The target was UPF0235 protein D5R95_06105 from Methanosalsum natronophilum, or possibly one domain of it. Its binding site took in strands, their connecting loops, and helices from both ends of the chain, and the binder was an antibody Fv.

Target sequence: MELEEAIKDIDDGILLKLEIIPGSKENHVPYAYNSWRKTIKVKITEEPKCGKANLQLIDVLASFFGVKQNKIEIIKGLKNHRKTIKIKDISYNSVIKKLIDAL

Starting antibody sequences: VH: QVQLQQSGPEDVKPGASVKISCKASGYSFEKFHPSINWVKQSPGKGLEWLAHISALHHKDYNPSLKSRATLTVDKSSSTVYLELRSLTSEDSSVYYCARLGVTKGGKYYTYWGQGTTVTVSS VL: DIVMTQTPSSLPVSLGDQASISCRSSQSLLDDEGETYLEWYLQKPGQSPKLLIYKASNRASGVPDRFSGSGSGTDFTLKISRVEAEDLGIYYCFQVFEDDLTFGAGTKLELK

Structure prediction before any mutation:
């Protein structure tokens, strides 16, 4: 499945490749998919200033996946619209189900 | 093997509409559909990107279409449609659907439909 | 939009010749992870485009090793070390860095 290439199963959780569209009218998870970068596009309302966008992103993802915020870490791309996110204590199948259900 | 099969040639008059289909064989849309791009190739000219529907159903259109295009998906038949309205002679072209940027088993693939010729003549 | 400038527009060759095709982008296609989002396609007469090269330099499956791609940033080259009859057709460079894809105008590889 094409979308699954943005999601990697690891020993203690999953890695998720995201591409952030900041300063949007509304939060939208998931919004779209880029086939070449294998990224799930996510809209957030905060502008990319002073780390506020990253804090909002973690909050939006925690709410969407039903996990505590401390289970989510931006492991790559902290200052970049392209990010790799680690989410602990969630299964690959649960992530897939959440994404399917949001369509 | 995944294949994209497009609908047959269209001969139409100016001002008409056409609806081109792109059916994916060997792939079910029931859970996710693949990302599909549409590309136009005019006679003697190069390629022009027209539209994209992502695996998450987001649709993007080239502004050159001037809102004359609509993408739709039929999950039950694993088919994507491109509708073009208010056709002129400048729309006479071959239209391709394509799955681009596909990685499978560490290898990189693209899948192109065979093309649909649209001829707009008075 | 990223403008792709492809040269030459026509490249007459004899079989066995080396061929070189240039593609230049108006913006860098290199991302911050070191990947370059340029692809090369061949369209043979009566066929749809076929992928030759992805990420500027990687041959797609089944592509003969006489094809090589090079370049980074804004300047890219496709080389064919020994042209065969099956290589004739139109070559396109694609930028896939942005969602709004853009393409070179094409290079027709044809016999003298």

Residues are numbered sequentially along each chain, not by an antibody numbering scheme. All structures and effects on binding were computed from models of the complex, and none was measured. Each design was made from, and compared with, the best design so far.

The first design carried light-chain D31G, in CDR-L1, which was predicted to weaken binding greatly. The aspartate had formed a salt bridge with target R82, and with glycine the antibody could not be placed reliably. Glycine removes the charge and can loosen a loop, either of which may have mattered.

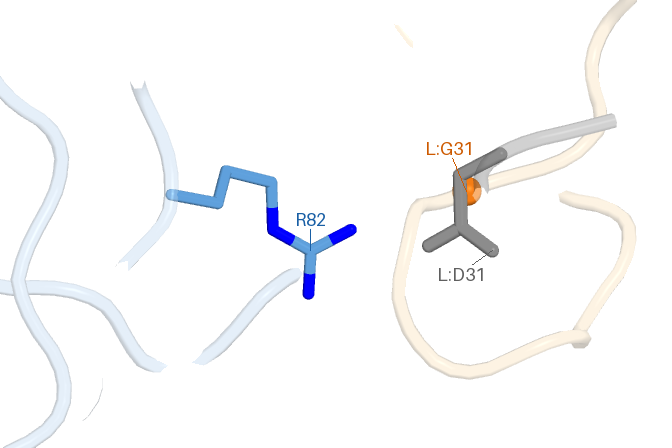
Light-chain D31G is overlaid on the earlier pose near target R82, with the old side chain gray, the new residue orange and target residues blue. Here and below, any dashes link polar atoms that lie close in one sampled model; the text follows the consensus of the predictions, so the two can differ.

For heavy-chain S54M, in CDR-H2, the predicted effect was about neutral. Serine had only grazed target A32 and Y33, whereas the longer methionine lay against target N34. The antibody shifted, and light-chain D99 gained a salt bridge with target R37. Meanwhile heavy-chain F32, A55 and L56 lost their packing against target I100, Y33 and L3, respectively. Gains and losses may have cancelled, and the mutation was not kept.

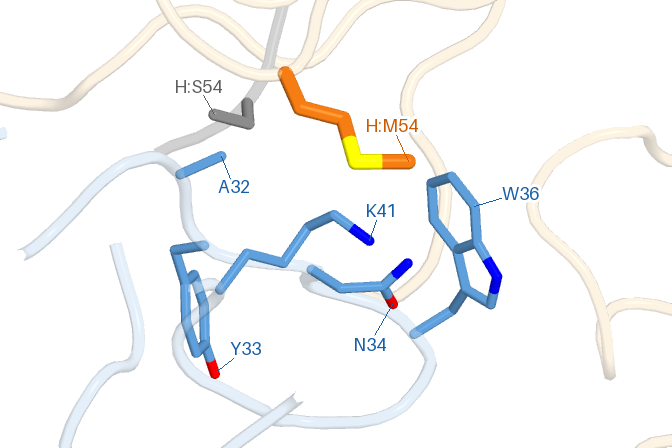
Heavy-chain S54M is shown with target A32, Y33, N34, W36 and K41.

Light-chain D32Y, in CDR-L1, was predicted to destabilize the complex severely. The aspartate had made a hydrogen bond to target N80, and the tyrosine variant gave no dependable binding pose. A bulky, neutral ring probably suited this polar loop less well than a short carboxylate.

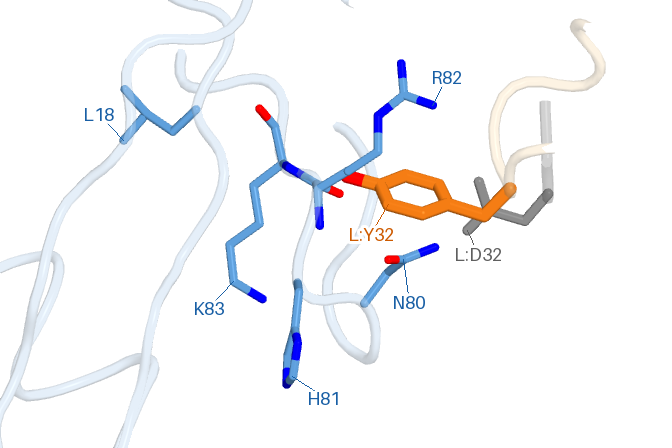
Light-chain D32Y is overlaid on the earlier pose near target N80, H81 and R82.

Heavy-chain H57F, in CDR-H2, left predicted binding essentially unchanged. Phenylalanine rested against target L103, which histidine had scarcely reached. Elsewhere, light-chain E33 lost its salt bridge with target K76, and light-chain D99 lost its hydrogen bond to target N34. The added hydrophobic contact brought no net benefit, so histidine stayed.

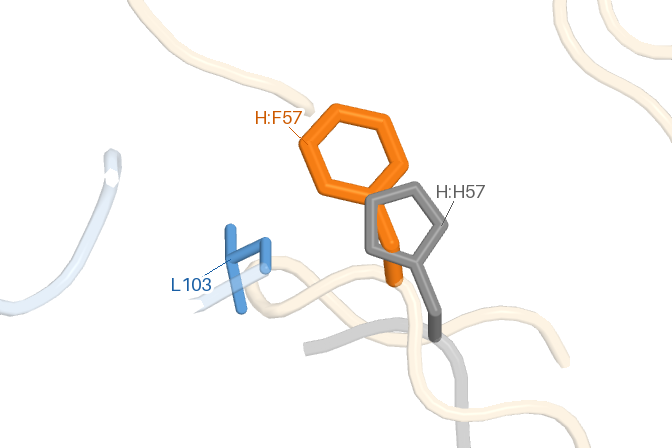
Heavy-chain H57F is shown beside target L103.

The neighboring CDR-H2 mutation, heavy-chain H58N, had a strongly negative predicted effect. Histidine had hydrogen-bonded to target Y31 and packed against Y31 and A32. With asparagine, the modelled arrangement was uncertain. An amide can still form hydrogen bonds, so the loss of the ring's shape and surface was a plausible cause.

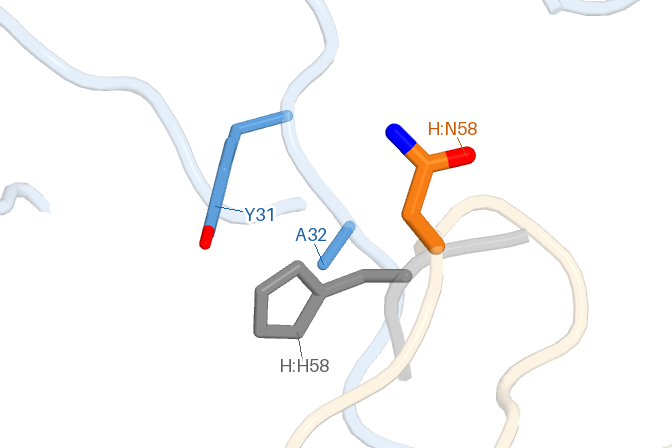
Heavy-chain H58N is shown with target Y31 and A32.

With heavy-chain S35R, in CDR-H1, binding was predicted to weaken. The serine had made hydrogen bonds to target E2 and S35, and its backbone also bonded to E2. Although arginine can pair with glutamate, no trustworthy pose emerged. Its length may have been unsuitable where a small hydroxyl already reached its partners.

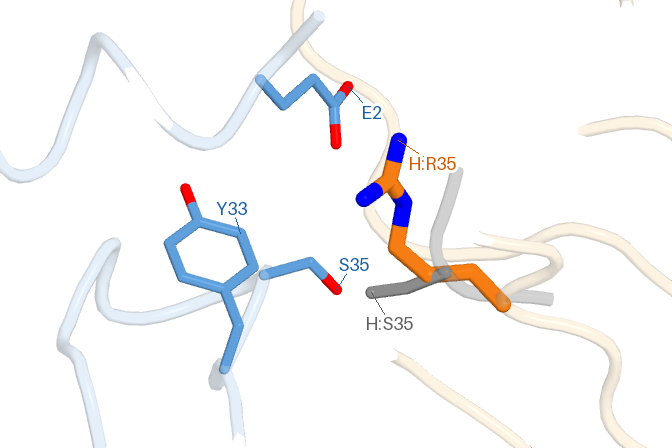
Heavy-chain S35R is shown with target E2, Y33 and S35.

Heavy-chain Y108F, in CDR-H3, was predicted to strengthen binding. Tyrosine had both packed against target W36 and hydrogen-bonded to it, and phenylalanine kept only the packing. The hydrogen bond from light-chain D99 to target N34 also disappeared. These losses did not explain the gain, though a nonpolar ring may be easier to bury beside tryptophan. This became the best design so far.

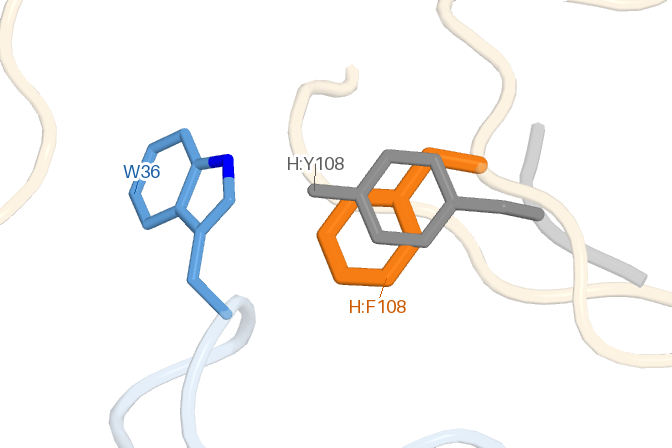
Heavy-chain Y108F is shown beside target W36.

Light-chain F94Y, in CDR-L3, was predicted to weaken binding sharply. Phenylalanine had made only glancing contact with target W36, yet adding a hydroxyl left the complex without a credible pose. So slight a contact did not account for the result. The hydroxyl may have disturbed the antibody's own packing.

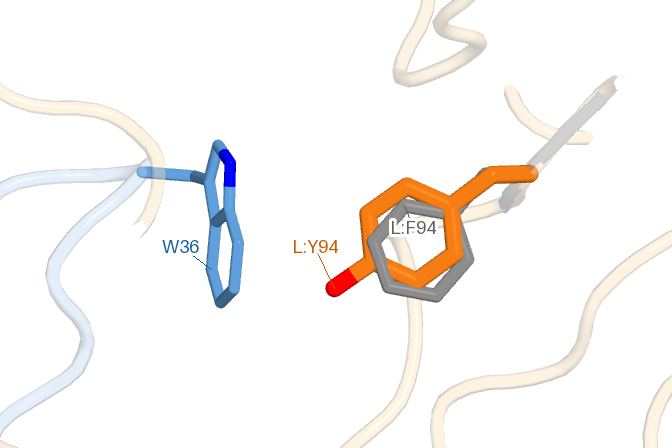
Light-chain F94Y is overlaid on the earlier pose near target W36.

For heavy-chain L100I, in CDR-H3, the prediction was a much less stable complex. Leucine had lain against target W36, and the isoleucine variant could not be positioned with confidence. The two residues are equal in size, but isoleucine branches closer to the backbone. That difference could have altered the loop or its fit against the tryptophan.

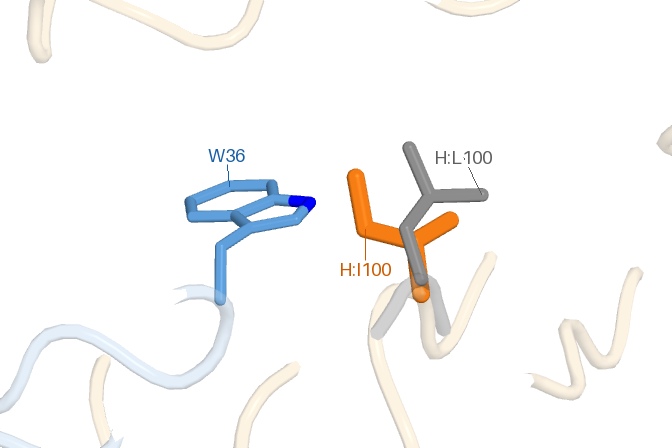
Heavy-chain L100I is shown beside target W36.

The predicted effect of heavy-chain L56M, in CDR-H2, was strongly negative. Leucine had nestled among target L3, P30, A32, Y33 and L103, where the chain ends met a strand. Methionine yielded no reliable pose. It is also hydrophobic, so this patch seemed to need leucine's compact, branched shape as well as its chemistry.

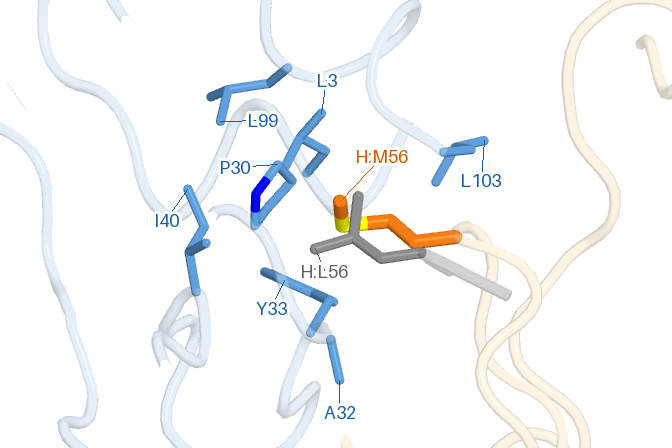
Heavy-chain L56M is shown with target L3, P30, A32, Y33, I40 and L103.

Light-chain D31Y, in CDR-L1, was predicted to destabilize the complex greatly. In the best design so far, the aspartate both touched target R82 and formed a salt bridge with it. Tyrosine, like glycine before it, left the pose unresolved. Similar outcomes from a tiny and a large replacement suggested that the negative charge was what mattered.

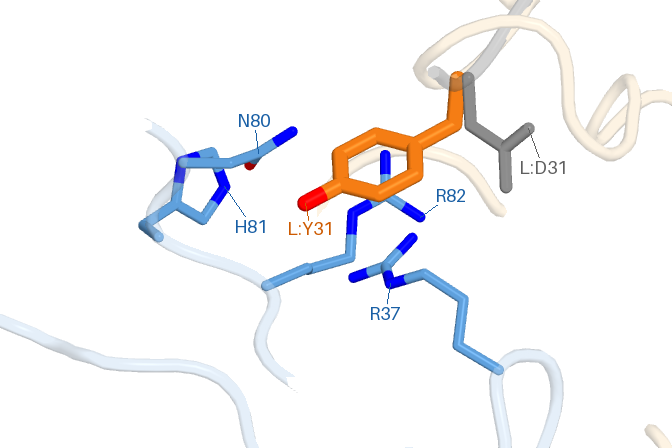
Light-chain D31Y is overlaid on the earlier pose near target R37, N80, H81 and R82.

Heavy-chain S54D, in CDR-H2, was predicted to strengthen binding greatly. Where serine had just brushed target A32 and Y33, aspartate packed against both and hydrogen-bonded to the backbone of Y33. A short carboxylate can accept a bond from a strand's exposed backbone amide, which probably helped anchor the loop. The gain came even though heavy-chain S35 lost its backbone bond to target E2 and heavy-chain H58 lost its bond to target Y31. S54D joined Y108F in the best design so far.

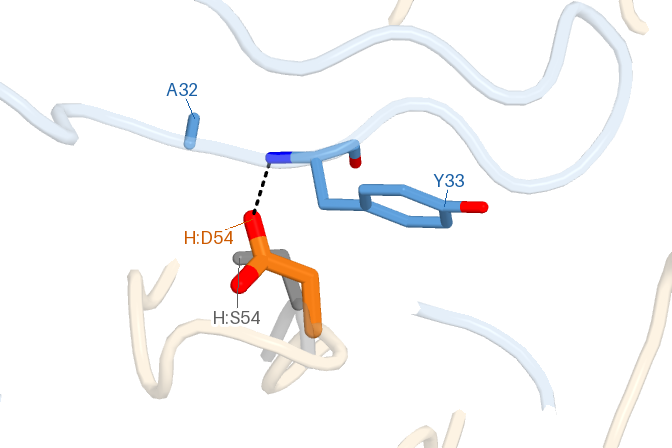
Heavy-chain S54D is shown with target A32 and Y33.

With heavy-chain H58I, in CDR-H2, predicted binding became much weaker. Isoleucine kept histidine's packing against target Y31 and A32 and also reached L103. Light-chain D32 traded its hydrogen bond to target N80 for packing there and a bond to the backbone of target H81. These changes did not readily explain so large a drop. Histidine's bond to Y31 was already absent, so the results with asparagine and isoleucine both pointed toward a preference for the flat ring itself.

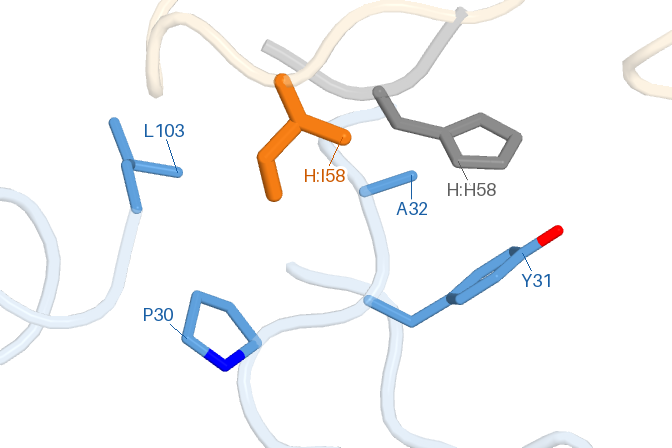
Heavy-chain H58I is shown with target P30, Y31, A32 and L103.

Heavy-chain D54F, in CDR-H2, had a large negative predicted effect. Phenylalanine packed against target Y33 and L103 but gave up aspartate's contact with A32 and its bond to the Y33 backbone. Heavy-chain A55 switched from target Y33 to L103, and heavy-chain L56 lost touch with target L3 and P30. As with methionine here, a large nonpolar side chain appeared to displace its neighbors without supplying the backbone bond.

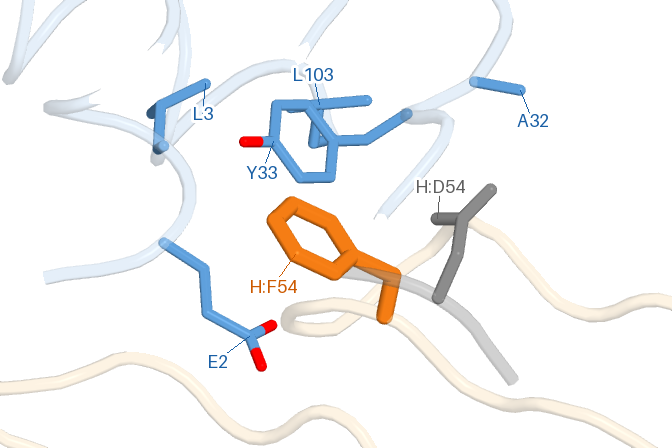
Heavy-chain D54F is shown with target E2, L3, A32, Y33 and L103.

Heavy-chain L56R, in CDR-H2, was predicted to weaken binding severely. By then the leucine's contacts included target I40 as well as L3, P30, A32, Y33 and L103. No convincing pose was found with arginine. Burying a charge in this patch would be costly, and the earlier methionine result suggested that a long, unbranched chain was a poor fit too.

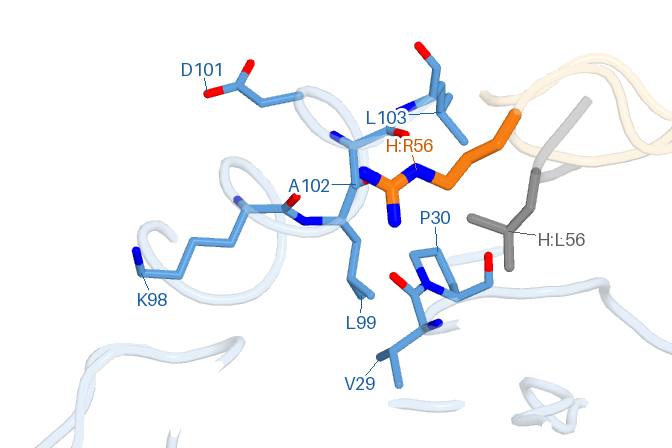
Heavy-chain L56R is overlaid on the earlier pose near target P30, L99 and L103.

Heavy-chain D60L, in CDR-H2, was predicted to stabilize the complex. Neither residue made a persistent contact with the target. Elsewhere, heavy-chain K31 gained packing against target I100, heavy-chain S35 regained its backbone bond to target E2, and light-chain D99 regained its hydrogen bond to target N34. The benefit was presumably indirect, perhaps through the way the loop sat, and the mutation was kept.

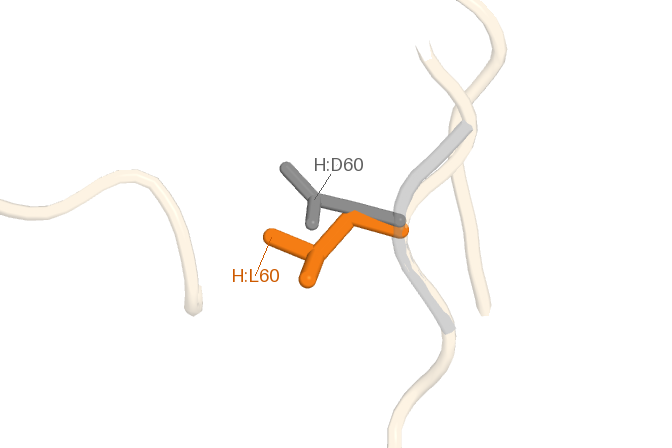
Heavy-chain D60L is shown with no target residue close enough to be drawn.

The best design overall combined heavy-chain S54D, D60L and Y108F with the unchanged light chain. Its interface was modelled with confidence, and it was predicted to bind much more strongly than the starting antibody.

Final antibody sequences: VH: QVQLQQSGPEDVKPGASVKISCKASGYSFEKFHPSINWVKQSPGKGLEWLAHIDALHHKLYNPSLKSRATLTVDKSSSTVYLELRSLTSEDSSVYYCARLGVTKGGKFYTYWGQGTTVTVSS VL: DIVMTQTPSSLPVSLGDQASISCRSSQSLLDDEGETYLEWYLQKPGQSPKLLIYKASNRASGVPDRFSGSGSGTDFTLKISRVEAEDLGIYYCFQVFEDDLTFGAGTKLELK

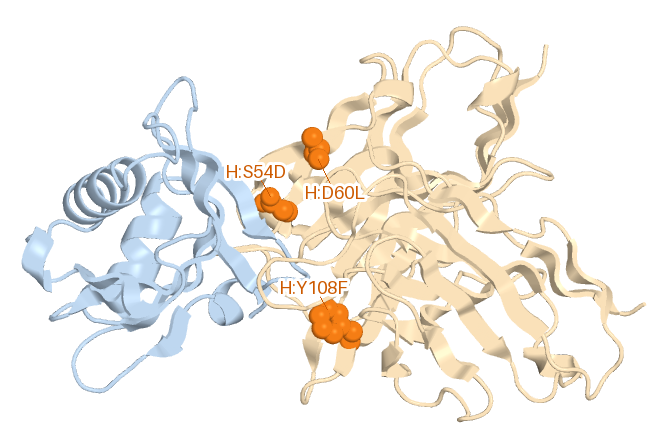
The final complex is shown with the target pale blue, the antibody pale orange and the mutated side chains as orange spheres.

Around target W36, the predictions favored closely fitted nonpolar side chains: leucine at heavy-chain 100 and phenylalanine, rather than tyrosine, at heavy-chain 108 and light-chain 94. Light-chain Y37, V96 and L101 and a hydrogen bond from light-chain E39 completed that setting, though they were not varied. Near the target's chain ends, leucine was preferred at heavy-chain 56, while the untested heavy-chain F32 covered the helical surface.

Along the strand from target Y31 to Y33, the predictions favored aspartate at heavy-chain 54 to bond with the backbone, and histidine at heavy-chain 58. They also favored a small serine at heavy-chain 35 beside target E2, aspartates at light-chain 31 and 32 facing target R82 and N80, and leucine over aspartate just outside the interface at heavy-chain 60.

The changes to avoid, on these predictions, were removing those aspartates from the light chain or from heavy-chain 54, putting arginine at heavy-chain 35 or 56, and assuming that similar hydrophobic residues were interchangeable. Extra hydrophobic contact with target L103 brought no predicted gain in the designs that added it.